# Designing a minibinder for a Knr4/Smi1-like protein

The target is a Knr4/Smi1-like domain-containing protein from Bacillales.

Target sequence: MAEIFGSHKNLSLEQIEKFEIEYNVKLTKLYKIFLLKWNGGKVAPNLFTISGEQGRSVLNVFYGIGDMYDNLADFIDIMDERLPAGFIPIGDDPAGNAICLGTKEPYYEKIYFWDHEQEPENSDDMSNMYFLANNIEEFLNSLYGEDEQNNS

Starting binder: MKKLKFRFKLEDLEDPKKLEKILDEVVEQIIEQFGDDDLDPEEFKEKFKNFISNPEEKKVEINVGNIPYRLTSLPSEKGGIITVLIKKV

In silico complex, binder last:
Amino acid sequence: MAEIFGSHKNLSLEQIEKFEIEYNVKLTKLYKIFLLKWNGGKVAPNLFTISGEQGRSVLNVFYGIGDMYDNLADFIDIMDERLPAGFIPIGDDPAGNAICLGTKEPYYEKIYFWDHEQEPENSDDMSNMYFLANNIEEFLNSLYGEDEQNNS
Amino acid sequence: MKKLKFRFKLEDLEDPKKLEKILDEVVEQIIEQFGDDDLDPEEFKEKFKNFISNPEEKKVEINVGNIPYRLTSLPSEKGGIITVLIKKV
Repeated sequence: MAEIFGSHKNLSLEQIEKFEIEYNVKLTKLYKIFLLKWNGGKVAPNLFTISGEQGRSVLNVFYGIGDMYDNLADFIDIMDERLPAGFIPIGDDPAGNAICLGTKEPYYEKIYFWDHEQEPENSDDMSNMYFLANNIEEFLNSLYGEDEQNNS
Repeated sequence: MKKLKFRFKLEDLEDPKKLEKILDEVVEQIIEQFGDDDLDPEEFKEKFKNFISNPEEKKVEINVGNIPYRLTSLPSEKGGIITVLIKKV
């Protein structure tokens, strides 16, 4: 249903594994499969619901591995010590909130929304983290357009 | 690998004396670590200051003379800090 466009140069598994070593990060099985297919990019449709109470947001971009503008390494670096342990950012919304991937149990493969305006003083406090999906493929399949949710 | 990460107290950015010291330190680190000896320090400071003063702008690419930089910020109001990543493009 959702289409990814503007992806960057395709990755090999070796390139992904080199990235993991270089940046001391462990990417998850389904996320690596996703990266092999699409090295970052924009998505259409791109709306997602956080919850009934938190409302909805817009997926701006998925980060890629490389020297592109929206690159995974830079965002992992700047968000180090700001996310709960066992999470990395893999994309964002226009307001600077993050789409995060759980890299360890009990959140392995799970996709969360990180609300930057509600950031707690203790980064391991999950109070600004909102569950989106059990894995990246489920997250992609949950995306919708304005016509699907509005009185189009 | 040409990148630098800084962490500043938000309150220090509002004190003109502390802000100027921060700007000096950032420029010194850029020259020392990136080797950009011909960097115009006042142009960099002005553009950096404008970037960190705008809470709506989380990422920007700037040119100081012909030297391109990528700036990314991640403020934390409750933590009273801002983290800034500077990458030589």

All structures here are computed, and the effect of each sequence change is inferred from those predictions rather than measured.

1. T83V underperforms the starting design in silico by a wide margin. The threonine, on the binder's fourth strand, rests against target I78, but with valine the binder has no reliably predicted placement. The two side chains are similar in size, so the lost hydroxyl may matter, though no contacts can confirm it. The start remains the running best.

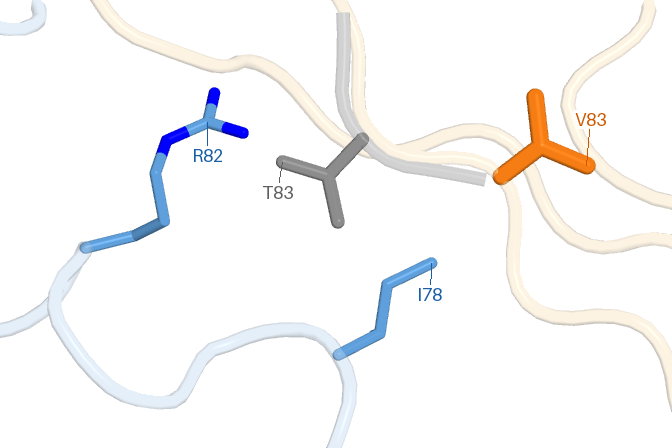
T83V laid onto the earlier design's pose near target I78 and R82, with the old side chain gray, the new one orange and the target's residues blue. Only one of the repeated predictions is pictured each time, with dashes for its possible hydrogen bonds; the text goes by what most predictions agree on, which may be fewer bonds.

2. With M1N, computed performance is essentially unchanged. Neither residue makes a lasting target contact from the binder's N-terminus, and a few contacts shift elsewhere to no net effect. The swap is not kept.

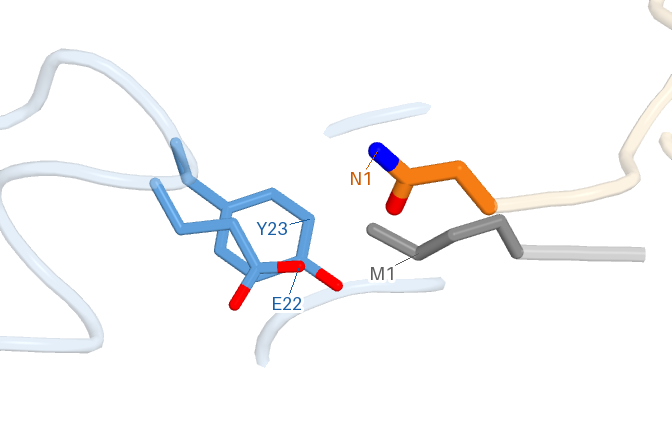
M1N, with target E22 and Y23.

3. G79L outperforms the running best in silico. The glycine sits in a binder loop with no stable hold on the target, whereas leucine reaches target loop residues E119 and E121. Glutamates have nonpolar stems beneath their charged tips, and covering these plausibly adds useful contact. Nearby, binder K78 settles against target Q118. The leucine is carried forward.

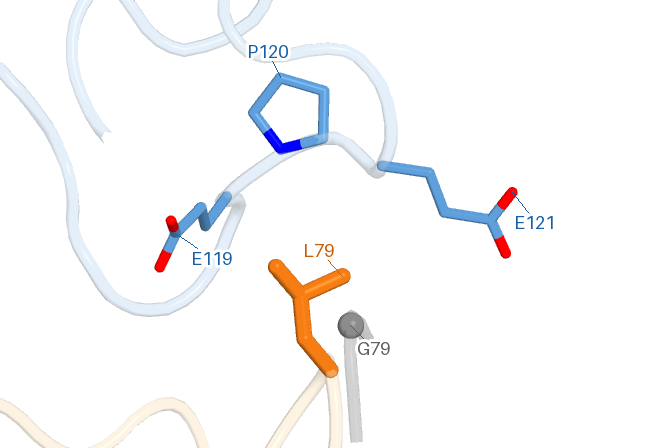
G79L, with target E119, P120 and E121.

4. K5Y underperforms in silico and is dropped. On the binder's first strand, lysine hydrogen-bonds to the backbone of target D77. Tyrosine lies against D77 and also makes a hydrogen bond to it, but removes a positive charge from an acidic neighborhood, which may be the cost. Binder E61 and R70 also lose contacts with target Y69 and D67, respectively.

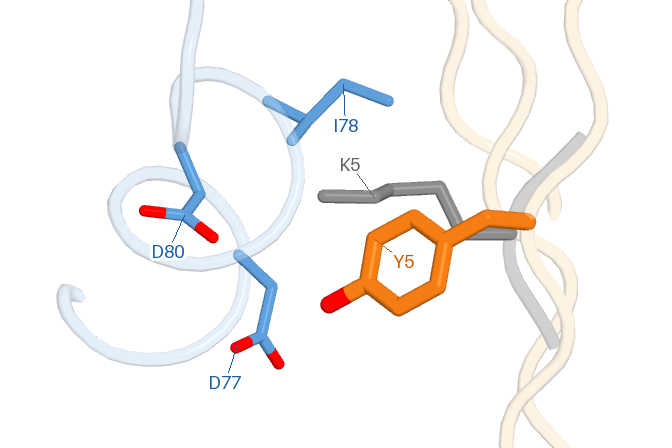
K5Y, with target D77, I78 and D80.

5. Next comes E57F, which outperforms the running best in silico. The glutamate, in a binder loop, has no consistent partner. Phenylalanine nestles against target F75, D92, A95 and G96, a largely nonpolar patch with an acid alongside. An aromatic ring likely suits that surface much better than another negative charge. Binder K59 also trades its salt bridge to target D74 for one to D70. This variant becomes the running best.

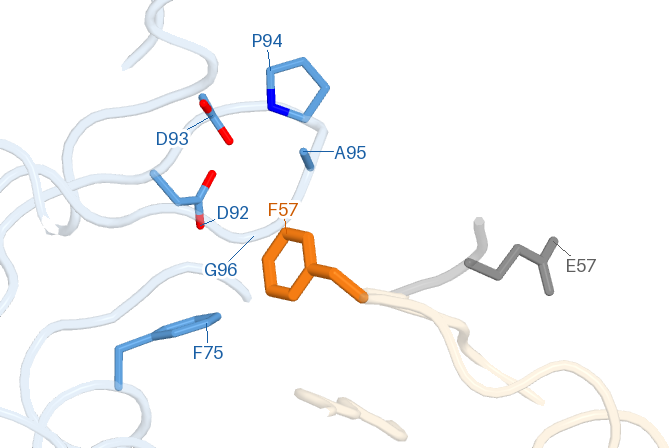
E57F, with the old binder laid onto the new pose, near target F75 and D92 through G96.

6. K78Y heavily underperforms in silico. The binder's loop lysine lies against target Q118, while tyrosine leans on target E119 instead. A rigid ring may fit this spot poorly, but so small a change in contacts does not explain so large a drop. Lysine stays.

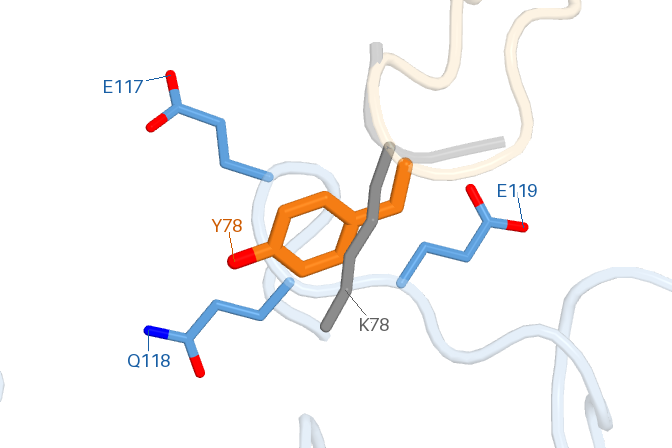
K78Y, with target E117, Q118 and E119.

7. The pair K3H/K78W also underperforms in silico, and severely. On the binder's first strand, K3 forms salt bridges with D74 and D77 of the target helix. Histidine, shorter and mostly uncharged, gives up both and only touches and hydrogen-bonds to D77. Tryptophan keeps the contact with target Q118. The lost charge pairs, a second aromatic tried at binder position 78, or both could be responsible. Neither swap is kept.

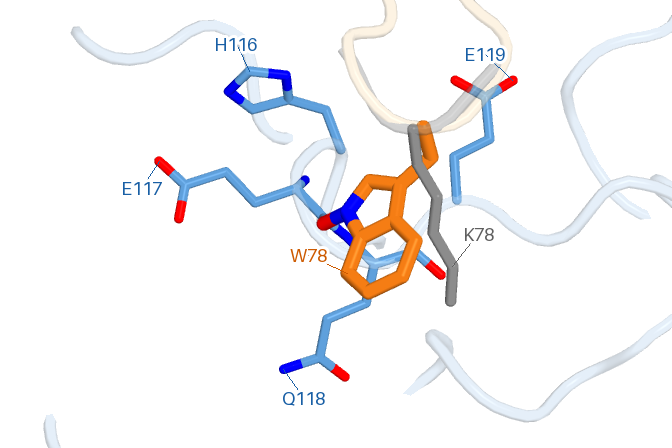
K78W, with target H116, E117, Q118 and E119.

8. K78E performs on a par with the running best in silico. Glutamate preserves the contact with target Q118 and adds one with E119. Since reversing the charge is tolerated, this binder position seems to care more about having a slim, flexible side chain than a positive one. With nothing gained, K78 remains.

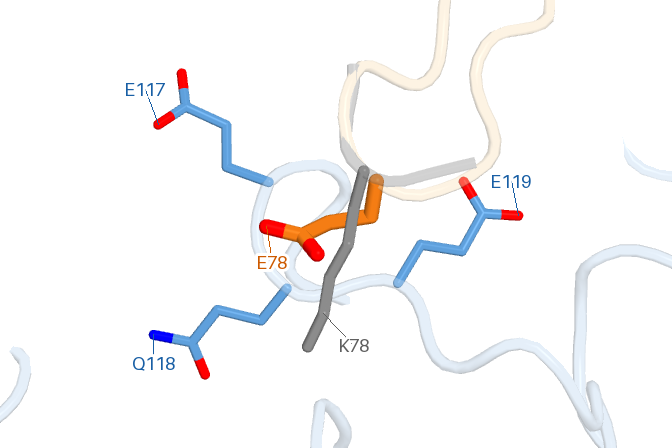
K78E, with target E117, Q118 and E119.

9. For R7N/L79H, the computed result is again about level. R7, on the binder's first strand, only grazes target D80, E81 and R82, and asparagine has no regular contact at all. Histidine replaces the leucine's packing on target E119 and E121 with a hydrogen bond to the backbone of P120. One kind of contact may stand in for the other, although the swaps are not tested separately. The running best is unchanged.

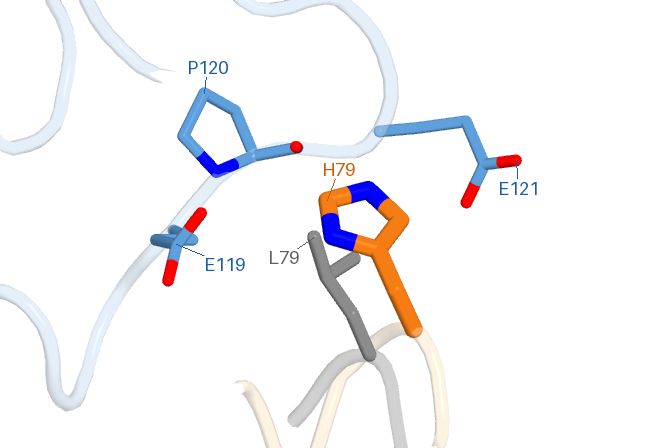
L79H, with target E119, P120 and E121.

10. F57L/L74K underperforms sharply in silico. Leucine at binder position 57 loses everything the ring touched. On the binder's third strand, L74 lies against target M79, R82, G96 and W114. Lysine keeps much of that packing and hydrogen-bonds to the G96 backbone, but brings a charge into greasy surroundings beside an arginine. Either change could hurt, and both are discarded.

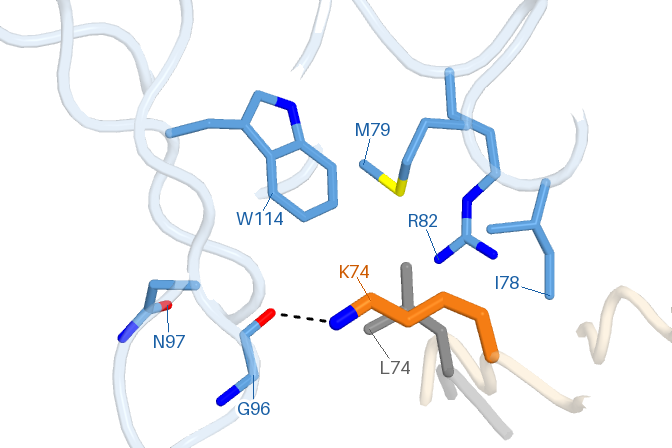
L74K, with target I78, M79, R82, G96, N97 and W114.

11. L74I alone makes little difference in silico. Isoleucine shifts the packing toward target F75, I78 and M79, while the backbone hydrogen bond to target R82 survives. The site appears to accept either branched hydrophobic side chain, and leucine is retained.

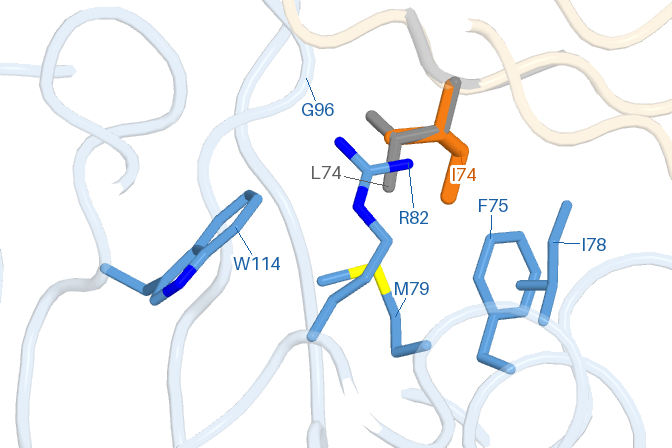
L74I, with target F75, I78, M79, R82, G96 and W114.

12. F57T underperforms the running best in silico by a large amount. Threonine fails to hold the patch formed by target F75, D92, A95 and G96, and binder K59 loses its salt bridges to target D70 and D92. Glutamate, leucine and threonine all leave this patch unengaged, which suggests that the ring's reach and broad face anchor the loop. F57 stays.

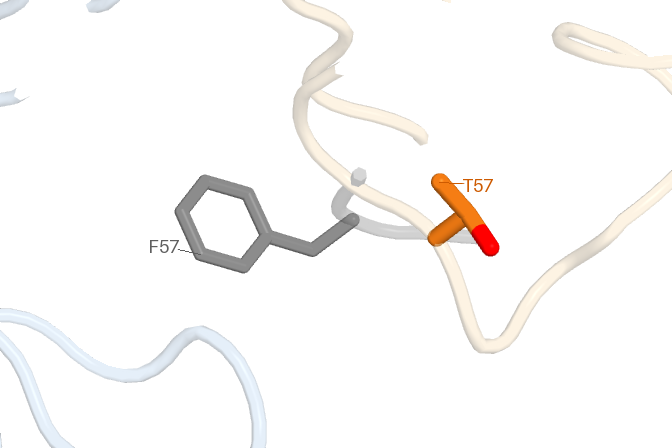
F57T, with the old binder laid onto the new pose and no target residue close enough to draw.

13. Together, T72I/T83D outperform the running best in silico. Isoleucine, on the binder's third strand, touches target F75 and I78 as threonine did, but offers them a fully nonpolar surface. Aspartate on the fourth strand gives up packing on target I78 and turns a hydrogen bond with target R82 into a salt bridge. Binder K5 also trades its salt bridge with target D77 for backbone hydrogen bonds to I78 and D80. Both swaps make chemical sense, so neither can take sole credit, and both are carried forward.

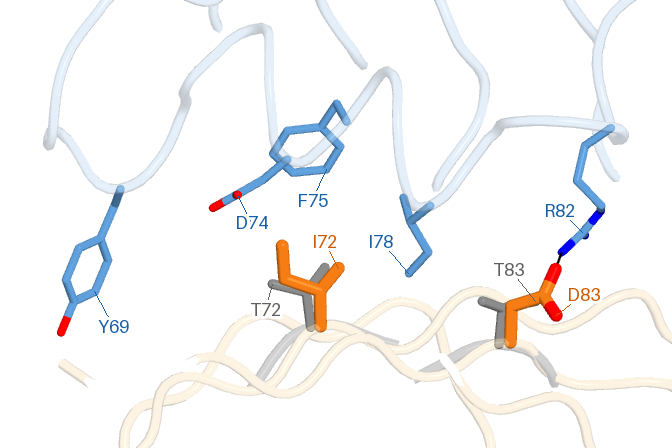
T72I/T83D, with target Y69, D74, F75, I78 and R82.

14. E61W neither outperforms nor underperforms in silico to any clear degree. The glutamate on the binder's second strand just brushes target Y69, and tryptophan packs against it. Added aromatic contact evidently does not pay off everywhere, and the swap is left out.

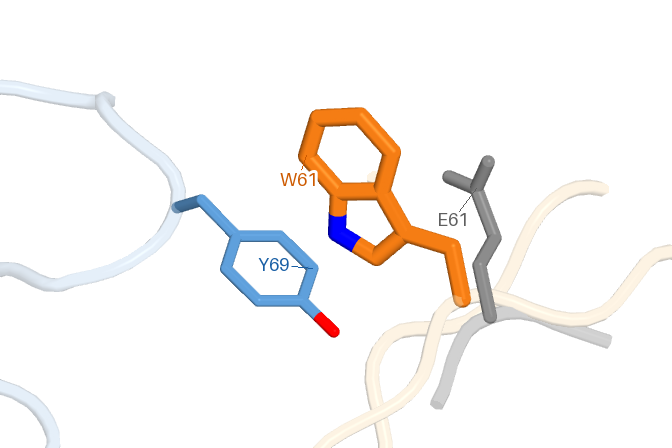
E61W, with target Y69.

15. The double swap K3R/K87L underperforms in silico. Arginine preserves the salt bridges to target D74 and D77. Leucine, on the binder's fourth strand, still touches D74 but cannot pair with its charge as lysine did. That loss is a plausible cause, though it is not isolated, and binder F57 also slips off target D92 and A95. Both lysines stay.

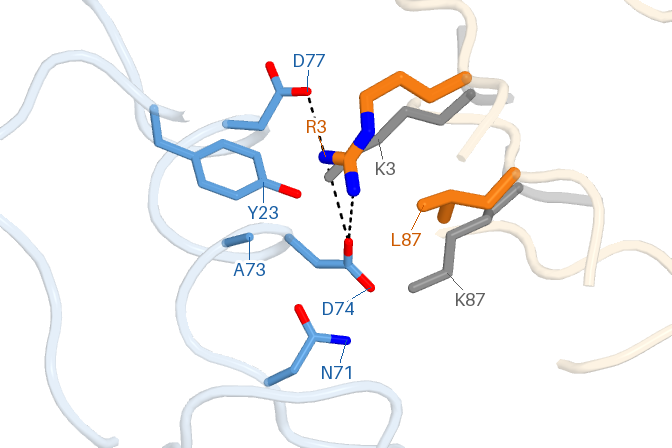
K3R/K87L, with target Y23, N71, A73, D74 and D77.

16. D83P underperforms the running best in silico. The salt bridge to target R82 disappears, leaving proline in only glancing contact with target I78 and R82. Binder K5 also loses its hold on target I78 and D80. Proline can disturb a strand, but valine fared badly here too, so the shared problem may be the lack of a polar group facing R82. Aspartate is retained.

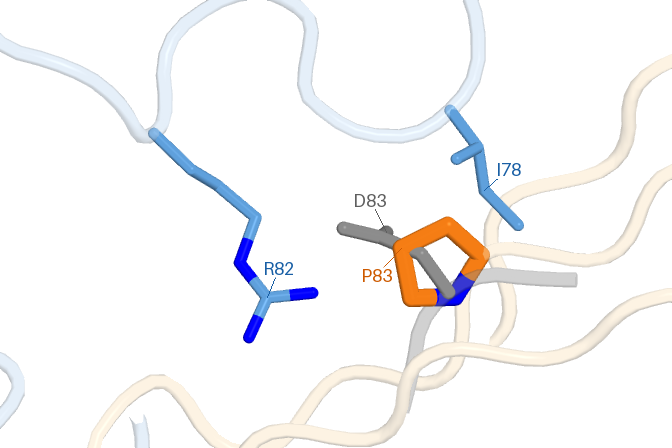
D83P, with target I78 and R82.

17. S76R/I81W underperforms in silico. On the binder's third strand, S76 hydrogen-bonds to target E119. Arginine makes a salt bridge there and reaches the target E121 backbone, but puts a positive charge close to target R82. On the fourth strand, tryptophan loses the isoleucine's packing against R82. Binder F57, K78 and L79 each shed a contact too. Repulsion, bulk or both may outweigh the new bonds, and the pair is dropped.

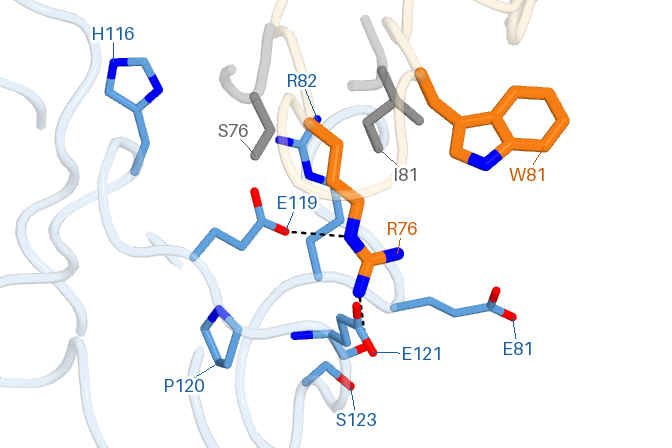
S76R/I81W, with target E81, R82, H116, E119, P120, E121 and S123.

The best design overall comes from variant 13. It carries E57F/T72I/G79L/T83D, has a confidently predicted interface, and far outperforms the start in silico.

Final binder: MKKLKFRFKLEDLEDPKKLEKILDEVVEQIIEQFGDDDLDPEEFKEKFKNFISNPEFKKVEINVGNIPYRLISLPSEKLGIIDVLIKKV

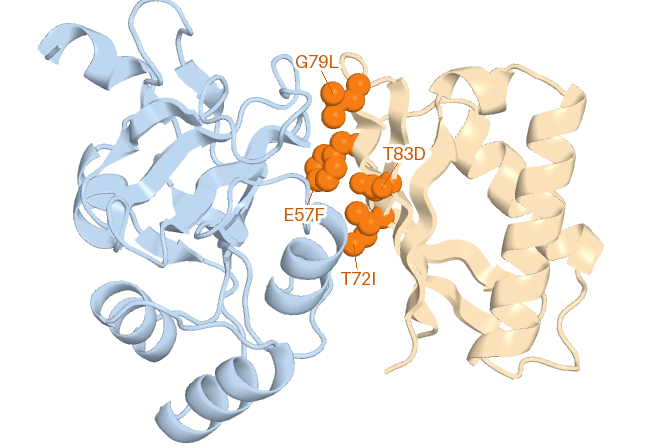
The final complex, with the target pale blue, the binder pale orange and the side chains that differ from the start as orange spheres.

The predictions favor a binder that covers the nonpolar face of the target helix at F75, I78 and M79, using binder I72, L85 and a leucine or isoleucine at 74. They strongly favor phenylalanine at binder position 57, reaching the patch around target F75, A95 and G96. At binder position 79, leucine is preferred to glycine against target E119 and E121.

Around this core, the favored design matches charges. Binder K3 and K87 meet the acids on the target helix, K59 pairs with target D70 and D92, and K5 bonds to the target backbone. Target R82 is held by binder D83, I81 and the backbone of residues 74 and 75.

The models argue against shrinking binder F57, placing valine or proline at 83, or putting tyrosine at 5 or 78. Results from paired swaps also caution, less firmly, against removing the positive charges at binder positions 3 and 87, or crowding target R82 with bulky or positive side chains.